# A minibinder against a Streptomyces zinc finger protein

Target, a Streptomyces zinc finger protein or one domain of it: MTEIVVYELDRPAAAPGGTQRRVRRVHVAPAAPGSHTVAGPRTLCGKDTFAMETTGLRPSEHPGEPWYPTEHASVACPDCDAVMEV

Starting binder, 91 residues: NKKKEKEIRRKLRLIIIHLKSYLEYFKYLEEKGLVKNAPEYKKKLEKKKKEMERVMKEPGLSDEEKLRKAMKVMEEVEEIWDEILEDIKKN

Backbone model:
């Protein structure tokens, strides 16, 4: 069993030439049953992962580090953090 | 000591959440008619849920012993899940 970091993205305004999507919130979810790379349907805080971006980050592979990327520390989900916190 | 205890308690919380995820996803697959022999697998998964409940409630276990037992139950859940996935692929 493993967890996967997922990004809740904002919706960019429609713009000519391309779209940038910002990370609105960082969550973590159980991997889907039978997978190590696909996010399960719900984050640890209970939110639907359908529209979220699955990252390649599995917190169990980085012991002693925060579960979230440090560049996104300001948007780490506090409810997910409460489950992951030691 | 306290740091190690907190790590074990976090892992136990995650195990409970993972088990719920397996059970929820099985219910979804059952409702969609995607699982052959669904009653047999449901019975096996419910047995593991009850085993996990007993592990979590067993008096006199250290946190480390509780974690070891809980991890073994989860291994068995994962084995049942592999069988479910193989049965789905055969269709």

The site combines the target's N-terminus (Met1 to Glu3), the stretches from Pro30 to Gly34 and Gly40 to Leu44, and the C-terminal residues Ala82 to Val86. The binder lays helix 1 across it, with helix 3 alongside. All structures and outcomes here are computed, and none is measured by experiment. Each variant is compared with the current lead, initially the starting binder, and changes always refer to binder residues.

## The Pro33 loop and flanking positions

With Leu85→Phe, the binder likely ranks above the starting design. Leu85, on helix 3, only grazes target Gly34, whereas Phe packs against Pro33. Aromatic faces pair well with proline rings, which may explain the gain, although contacts along helix 1 also shift. This variant becomes the current lead.

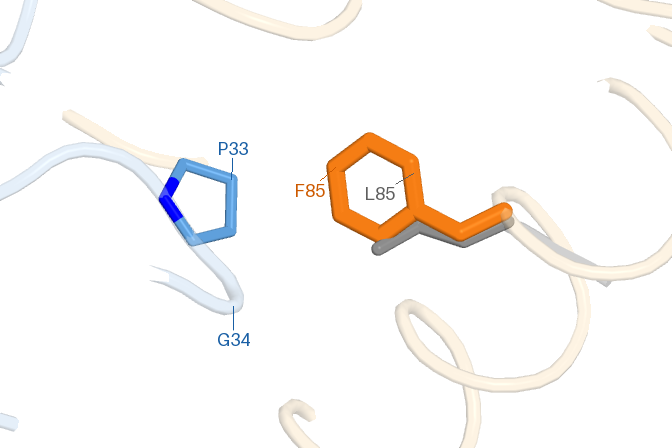
Leu85→Phe beside target Pro33 and Gly34, with the old side chain gray, the new one orange and target residues blue. The close-ups each come from a single predicted structure, whose polar contacts are dashed; some don't hold up in repeat predictions, and the text doesn't count them.

Relative to that lead, His18→Asn/Tyr22→Gln sharply lowers predicted affinity. His18 rests against target Met1, Glu3 and Pro30 and hydrogen-bonds to Glu3 and the Thr2 backbone, while Tyr22 covers Pro33. The variant cannot be placed reliably on the target. Amides may be poor substitutes for these rings, but the effects cannot be separated.

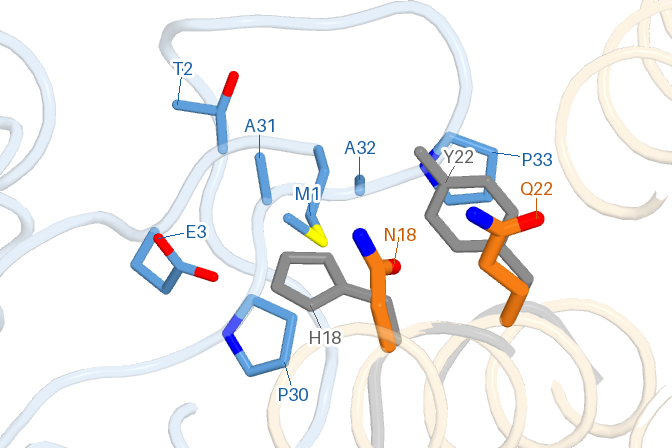
His18→Asn/Tyr22→Gln with target Met1 to Glu3 and Pro30 to Pro33.

The change Trp81→Phe makes little difference to modelled binding. Either ring packs on target Pro33, so the smaller one appears sufficient. The lead keeps Trp81.

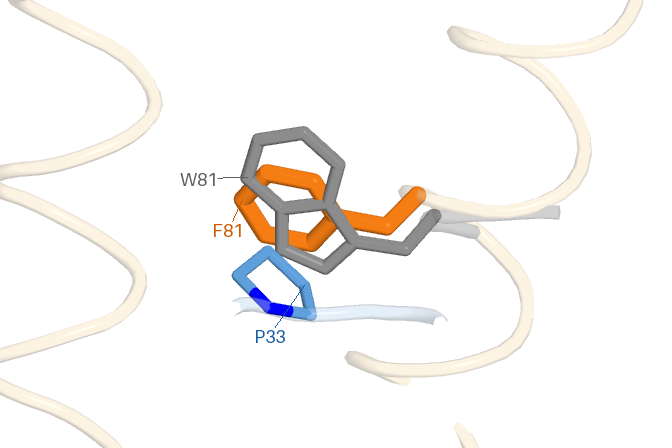
Trp81→Phe next to target Pro33.

Lys6→Val/Tyr25→Phe is predicted to weaken binding. Phe25 keeps the tyrosine's contacts with target Ala32, Pro33 and Pro41, but Val6 loses the lysine's hold on Val86. Binder Arg10 and Arg13 also lose hydrogen bonds to the Met84 and Glu85 backbones, respectively. A looser grip on the target's tail is plausible, though the missing tyrosine hydroxyl could also matter.

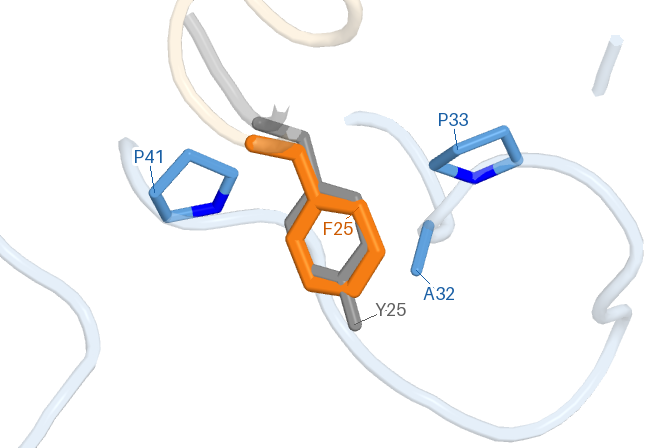
Tyr25→Phe among target Ala32, Pro33 and Pro41.

For Asp82→Glu, the computed verdict is neutral. Neither acid makes lasting contact with the target from this helix 3 position, and the lead stays as it is.

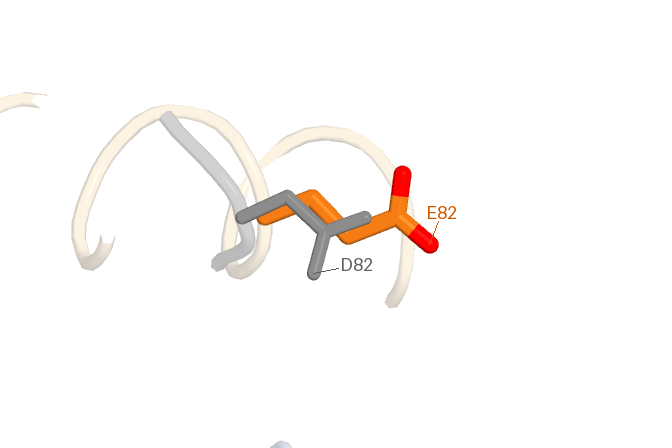
Asp82→Glu, with no target residue near enough to draw.

## The target's termini and the binder's Tyr25

With Arg10→His/Ile15→Val, the binder likely ranks alongside the current lead. His10 keeps the arginine's hydrogen bond to the target Met84 backbone, also bonds to the Val83 backbone, and packs on Met84 and Val86. Val15 touches Met1 as Ile did. Binder Lys6, Arg13 and Leu14 lose some packing, perhaps offsetting any benefit. Neither change is kept.

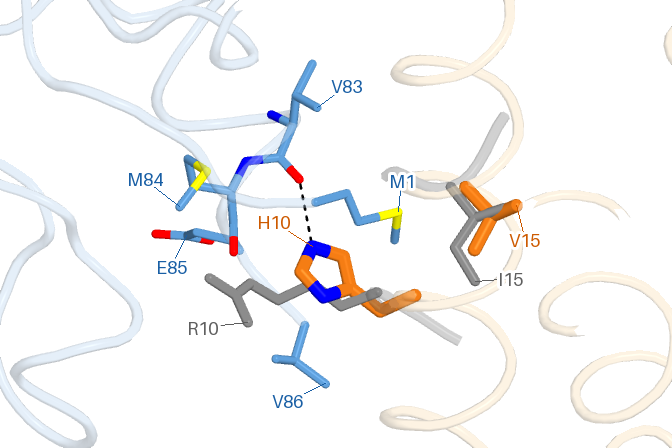
Arg10→His/Ile15→Val with target Met1 and Val83 to Val86.

Against the same baseline, Tyr25→Ala lowers predicted affinity. Tyrosine spans target Ala32, Pro33 and Pro41, while alanine reaches only Pro33. In this pose, a methyl group seems too small to bridge the loops.

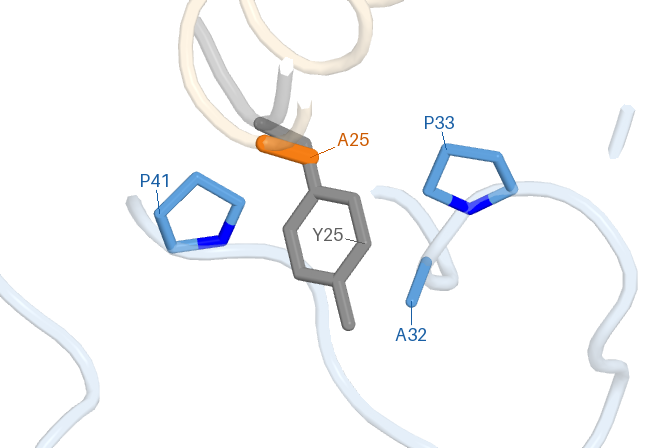
Tyr25→Ala facing target Ala32, Pro33 and Pro41.

The pair Ile17→Thr/Tyr25→Leu brings no real change in expected binding. The binder adopts a different pose, however. Position 17 trades faint contacts with target Pro30, Leu44 and Val83 for faint ones with Ala32 and Pro33. Leu25 leaves the tyrosine's site and merely brushes Met1, Pro30 and Leu44. The result therefore says little about leucine in the original pose, and the lead is unchanged.

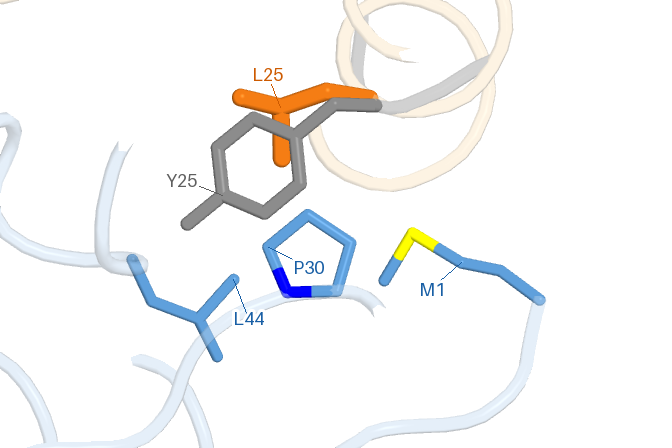
Tyr25→Leu near target Met1, Pro30 and Leu44, with the old binder overlaid on the new pose.

Ile15→Glu/Glu78→Arg weakens modelled binding. Glu15 still packs on target Met1, but puts a charge against a hydrophobic side chain. Arg78 loses the glutamate's light contact with Met1 and Gly34, and binder His18 loses its hydrogen bond to the Thr2 backbone. Either change could be responsible.

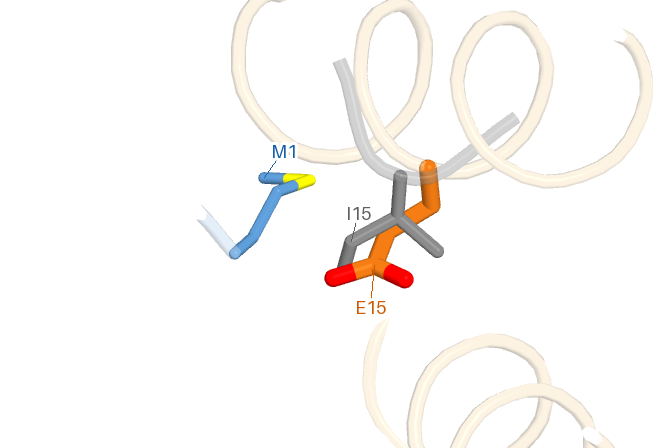
Ile15→Glu against target Met1.

Lys6→Arg/Glu78→Ile is predicted to be strongly destabilizing for binding. Arg6 packs on target Val86 just as lysine does, and Ile78 gives up only the faint contacts with Met1 and Gly34. The contacts do not explain so large a drop.

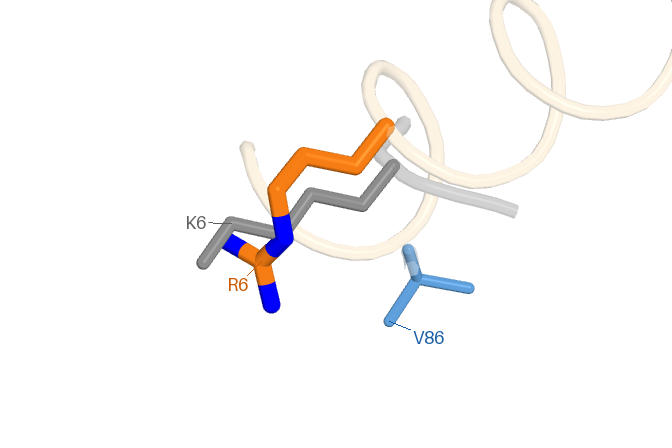
Lys6→Arg beside target Val86.

## Helix 1 across the Pro41 loop and Leu44

With Ile15→Val/Ser21→Asn, the binder likely outranks the current lead. Val15 stays on target Met1. Ser21 packs only on Pro30, whereas Asn also reaches Pro41 and hydrogen-bonds to the Arg42 backbone. Binder Leu14 gains packing on Glu3, and Ile17 on Leu44 and Val83, though Arg13 and His18 give up some contact. The longer amide is an attractive explanation, but it is never tested alone. Both changes enter the lead.

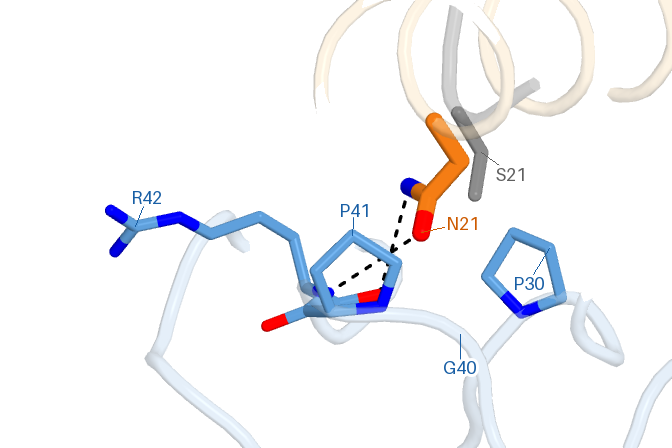
Ser21→Asn with target Pro30, Gly40, Pro41 and Arg42.

Compared with this lead, Tyr22→Ile/Glu78→Asp greatly reduces predicted affinity. Ile22 still touches target Pro33, but without an aromatic face. The shorter Asp78 no longer brushes Met1, and binder His18 loses packing on Glu3. These modest differences leave the size of the decline uncertain in origin.

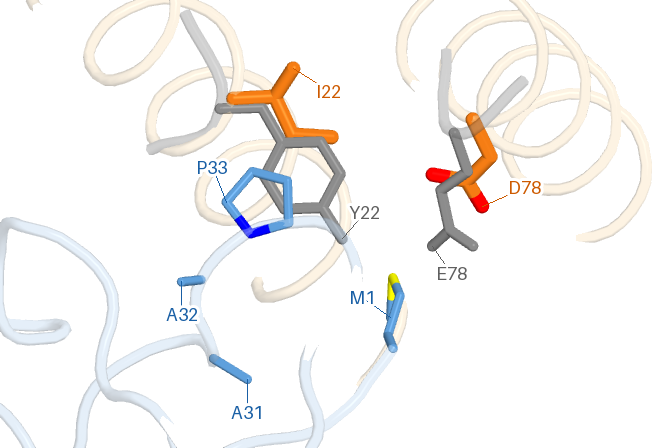
Tyr22→Ile/Glu78→Asp with target Met1, Ala31, Ala32 and Pro33.

The changes Leu14→Lys/Tyr25→Ile lead to a steep decline in computed binding. In the lead, Leu14 nestles among target Glu3, Leu44 and Met84, and Tyr25 lies on Pro33 and Pro41. No dependable pose emerges for the variant. Burying a charge in a largely hydrophobic patch may be costly, as may losing the ring.

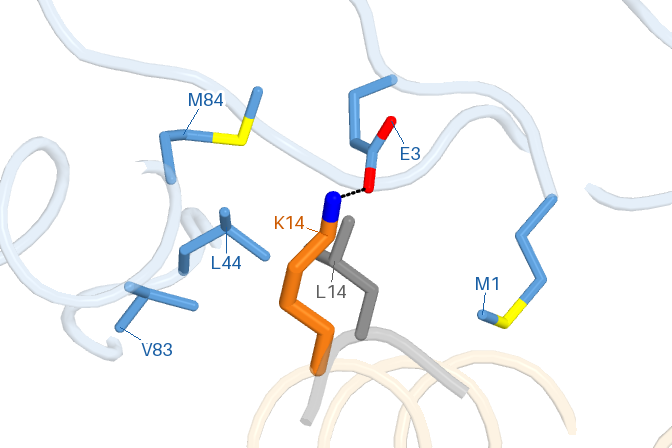
Leu14→Lys among target Met1, Glu3, Leu44, Val83 and Met84.

Arg10→Glu/Leu14→Ala is expected to weaken binding severely. Again the binder has no reliable placement. Arg10 normally packs on target Met84 and Val86 and hydrogen-bonds to the Met84 backbone. Glutamate cannot donate such a bond and brings negative charge to an acidic tail, while alanine would leave much of Leu14's space empty. Both could contribute.

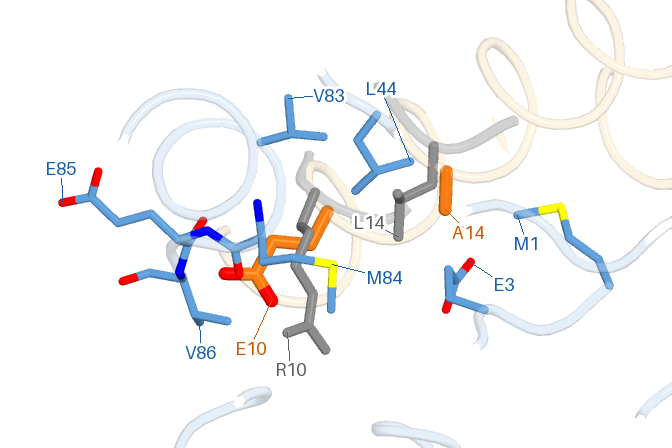
Arg10→Glu/Leu14→Ala overlaid on the lead's pose, near target Glu3, Leu44 and Val83 to Val86.

For Arg13→Thr/Tyr22→Ile, the modelled verdict is a large loss of binding. Arg13 hydrogen-bonds to the backbone of target Val83 and Glu85, while the short threonine just skims Val83. Ile22 remains on Pro33. Binder Arg10 and Leu14 lose packing on the tail, and Asn21 loses its bond to Arg42. Both variants containing Ile22 fare badly, which casts suspicion on it without isolating it.

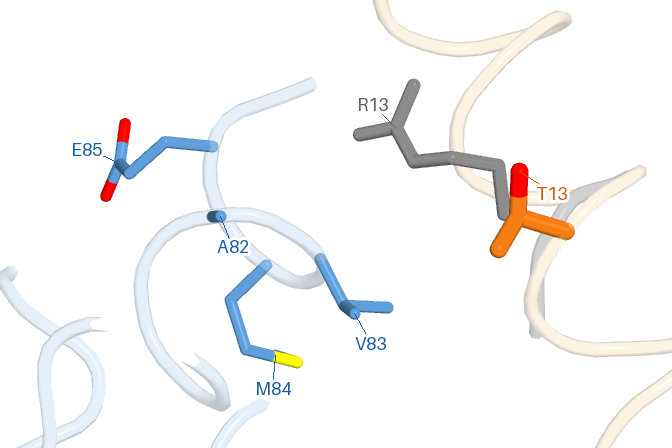
Arg13→Thr beside target Ala82 to Glu85.

With Leu14→Lys/Asn21→Tyr, the binder likely ranks far below the current lead. It has no trustworthy pose. Lysine again replaces the leucine that lies on target Leu44 and Met84, and tyrosine may be too bulky for Asn21's place between Pro30, Pro41 and Arg42. Every variant lacking Leu14 loses its pose, although each carries another change too.

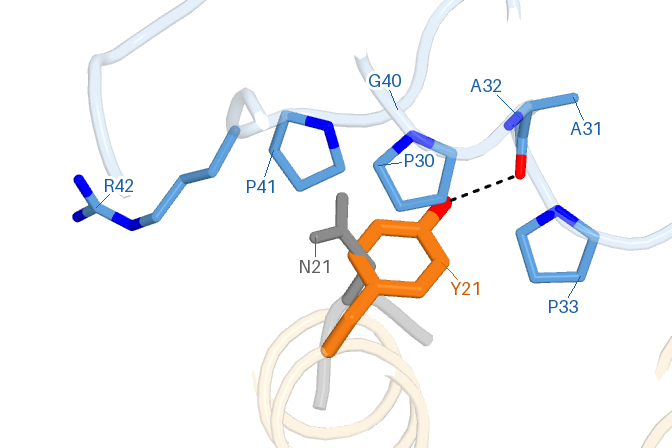
Asn21→Tyr between target Pro30 to Pro33 and Gly40 to Arg42.

Taking the lead as baseline, Glu24→Leu/Trp81→Phe raises predicted affinity. Leu24 gives up the glutamate's salt bridge with target Arg42 but still packs on Pro41 and Arg42, and binder Tyr28 now meets Pro41. Phe81 stays on Pro33. Because Trp81→Phe alone is neutral in an earlier lead, Leu24 is the likelier source of the gain. Covering the proline and the arginine's aliphatic stem may be worth more than an exposed ion pair. Both changes are kept.

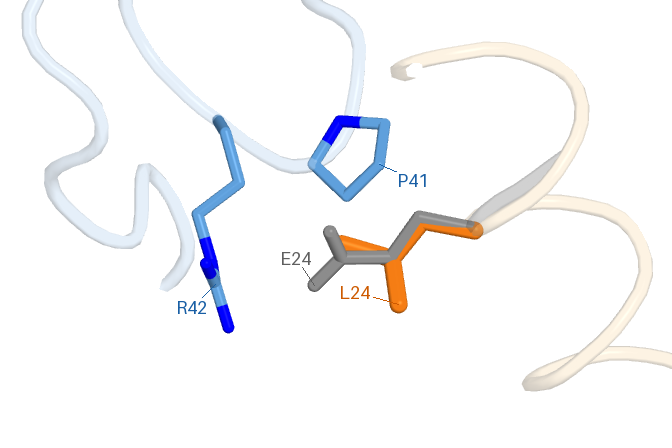
Glu24→Leu against target Pro41 and Arg42.

## The assembled interface

The best design carries Ile15→Val/Ser21→Asn/Glu24→Leu/Trp81→Phe/Leu85→Phe. It is predicted to bind far better than the starting binder, and its interface is modelled with confidence.

Final binder: NKKKEKEIRRKLRLVIIHLKNYLLYFKYLEEKGLVKNAPEYKKKLEKKKKEMERVMKEPGLSDEEKLRKAMKVMEEVEEIFDEIFEDIKKN

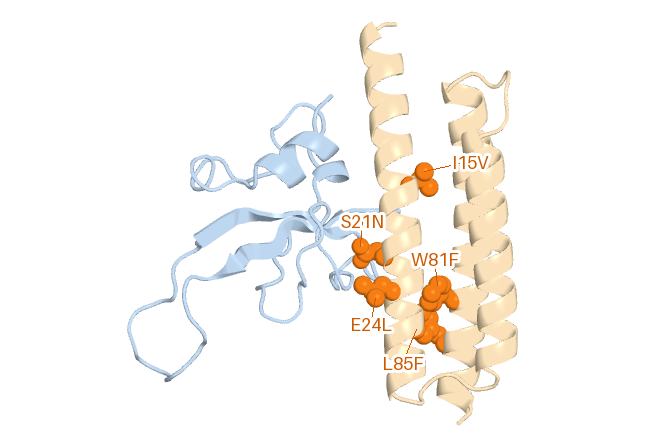
The final complex, with the target pale blue, the binder pale orange and side chains that differ from the start as orange spheres.

## What the target wants

The predictions favor aromatic cover for the target's Pro33, supplied by binder Tyr22, Tyr25, Phe81 and Phe85. Position 81 accepts Trp or Phe, and Phe outperforms Leu at 85. In this pose, position 25 seems to need enough bulk to reach Pro41 as well. Along the Pro41 loop, the favored design offers a compact hydrogen-bonding amide at 21 and a hydrophobic residue at 24, so the salt bridge to Arg42 appears dispensable.

Across the middle of the site, the predictions favor keeping Leu14 on target Leu44 and Met84, with Ile17 beside it, His18 bonding to Glu3, and Val or Ile at 15 against Met1. At the C-terminal tail, they favor donors that reach the target backbone, Arg or possibly His at 10 and Arg at 13, with Lys6 on Val86.

Alanine at 25 is disfavored on its own. The other cautions come from paired changes and are less certain: avoid a charged or tiny residue at 14, an acid at 10 or 15, a short side chain at 13, a bulky one at 21, and loss of the rings at 18 and 22. Glu78 is also safest left alone, since every variant replacing it lowers predicted binding despite its faint contact with the target.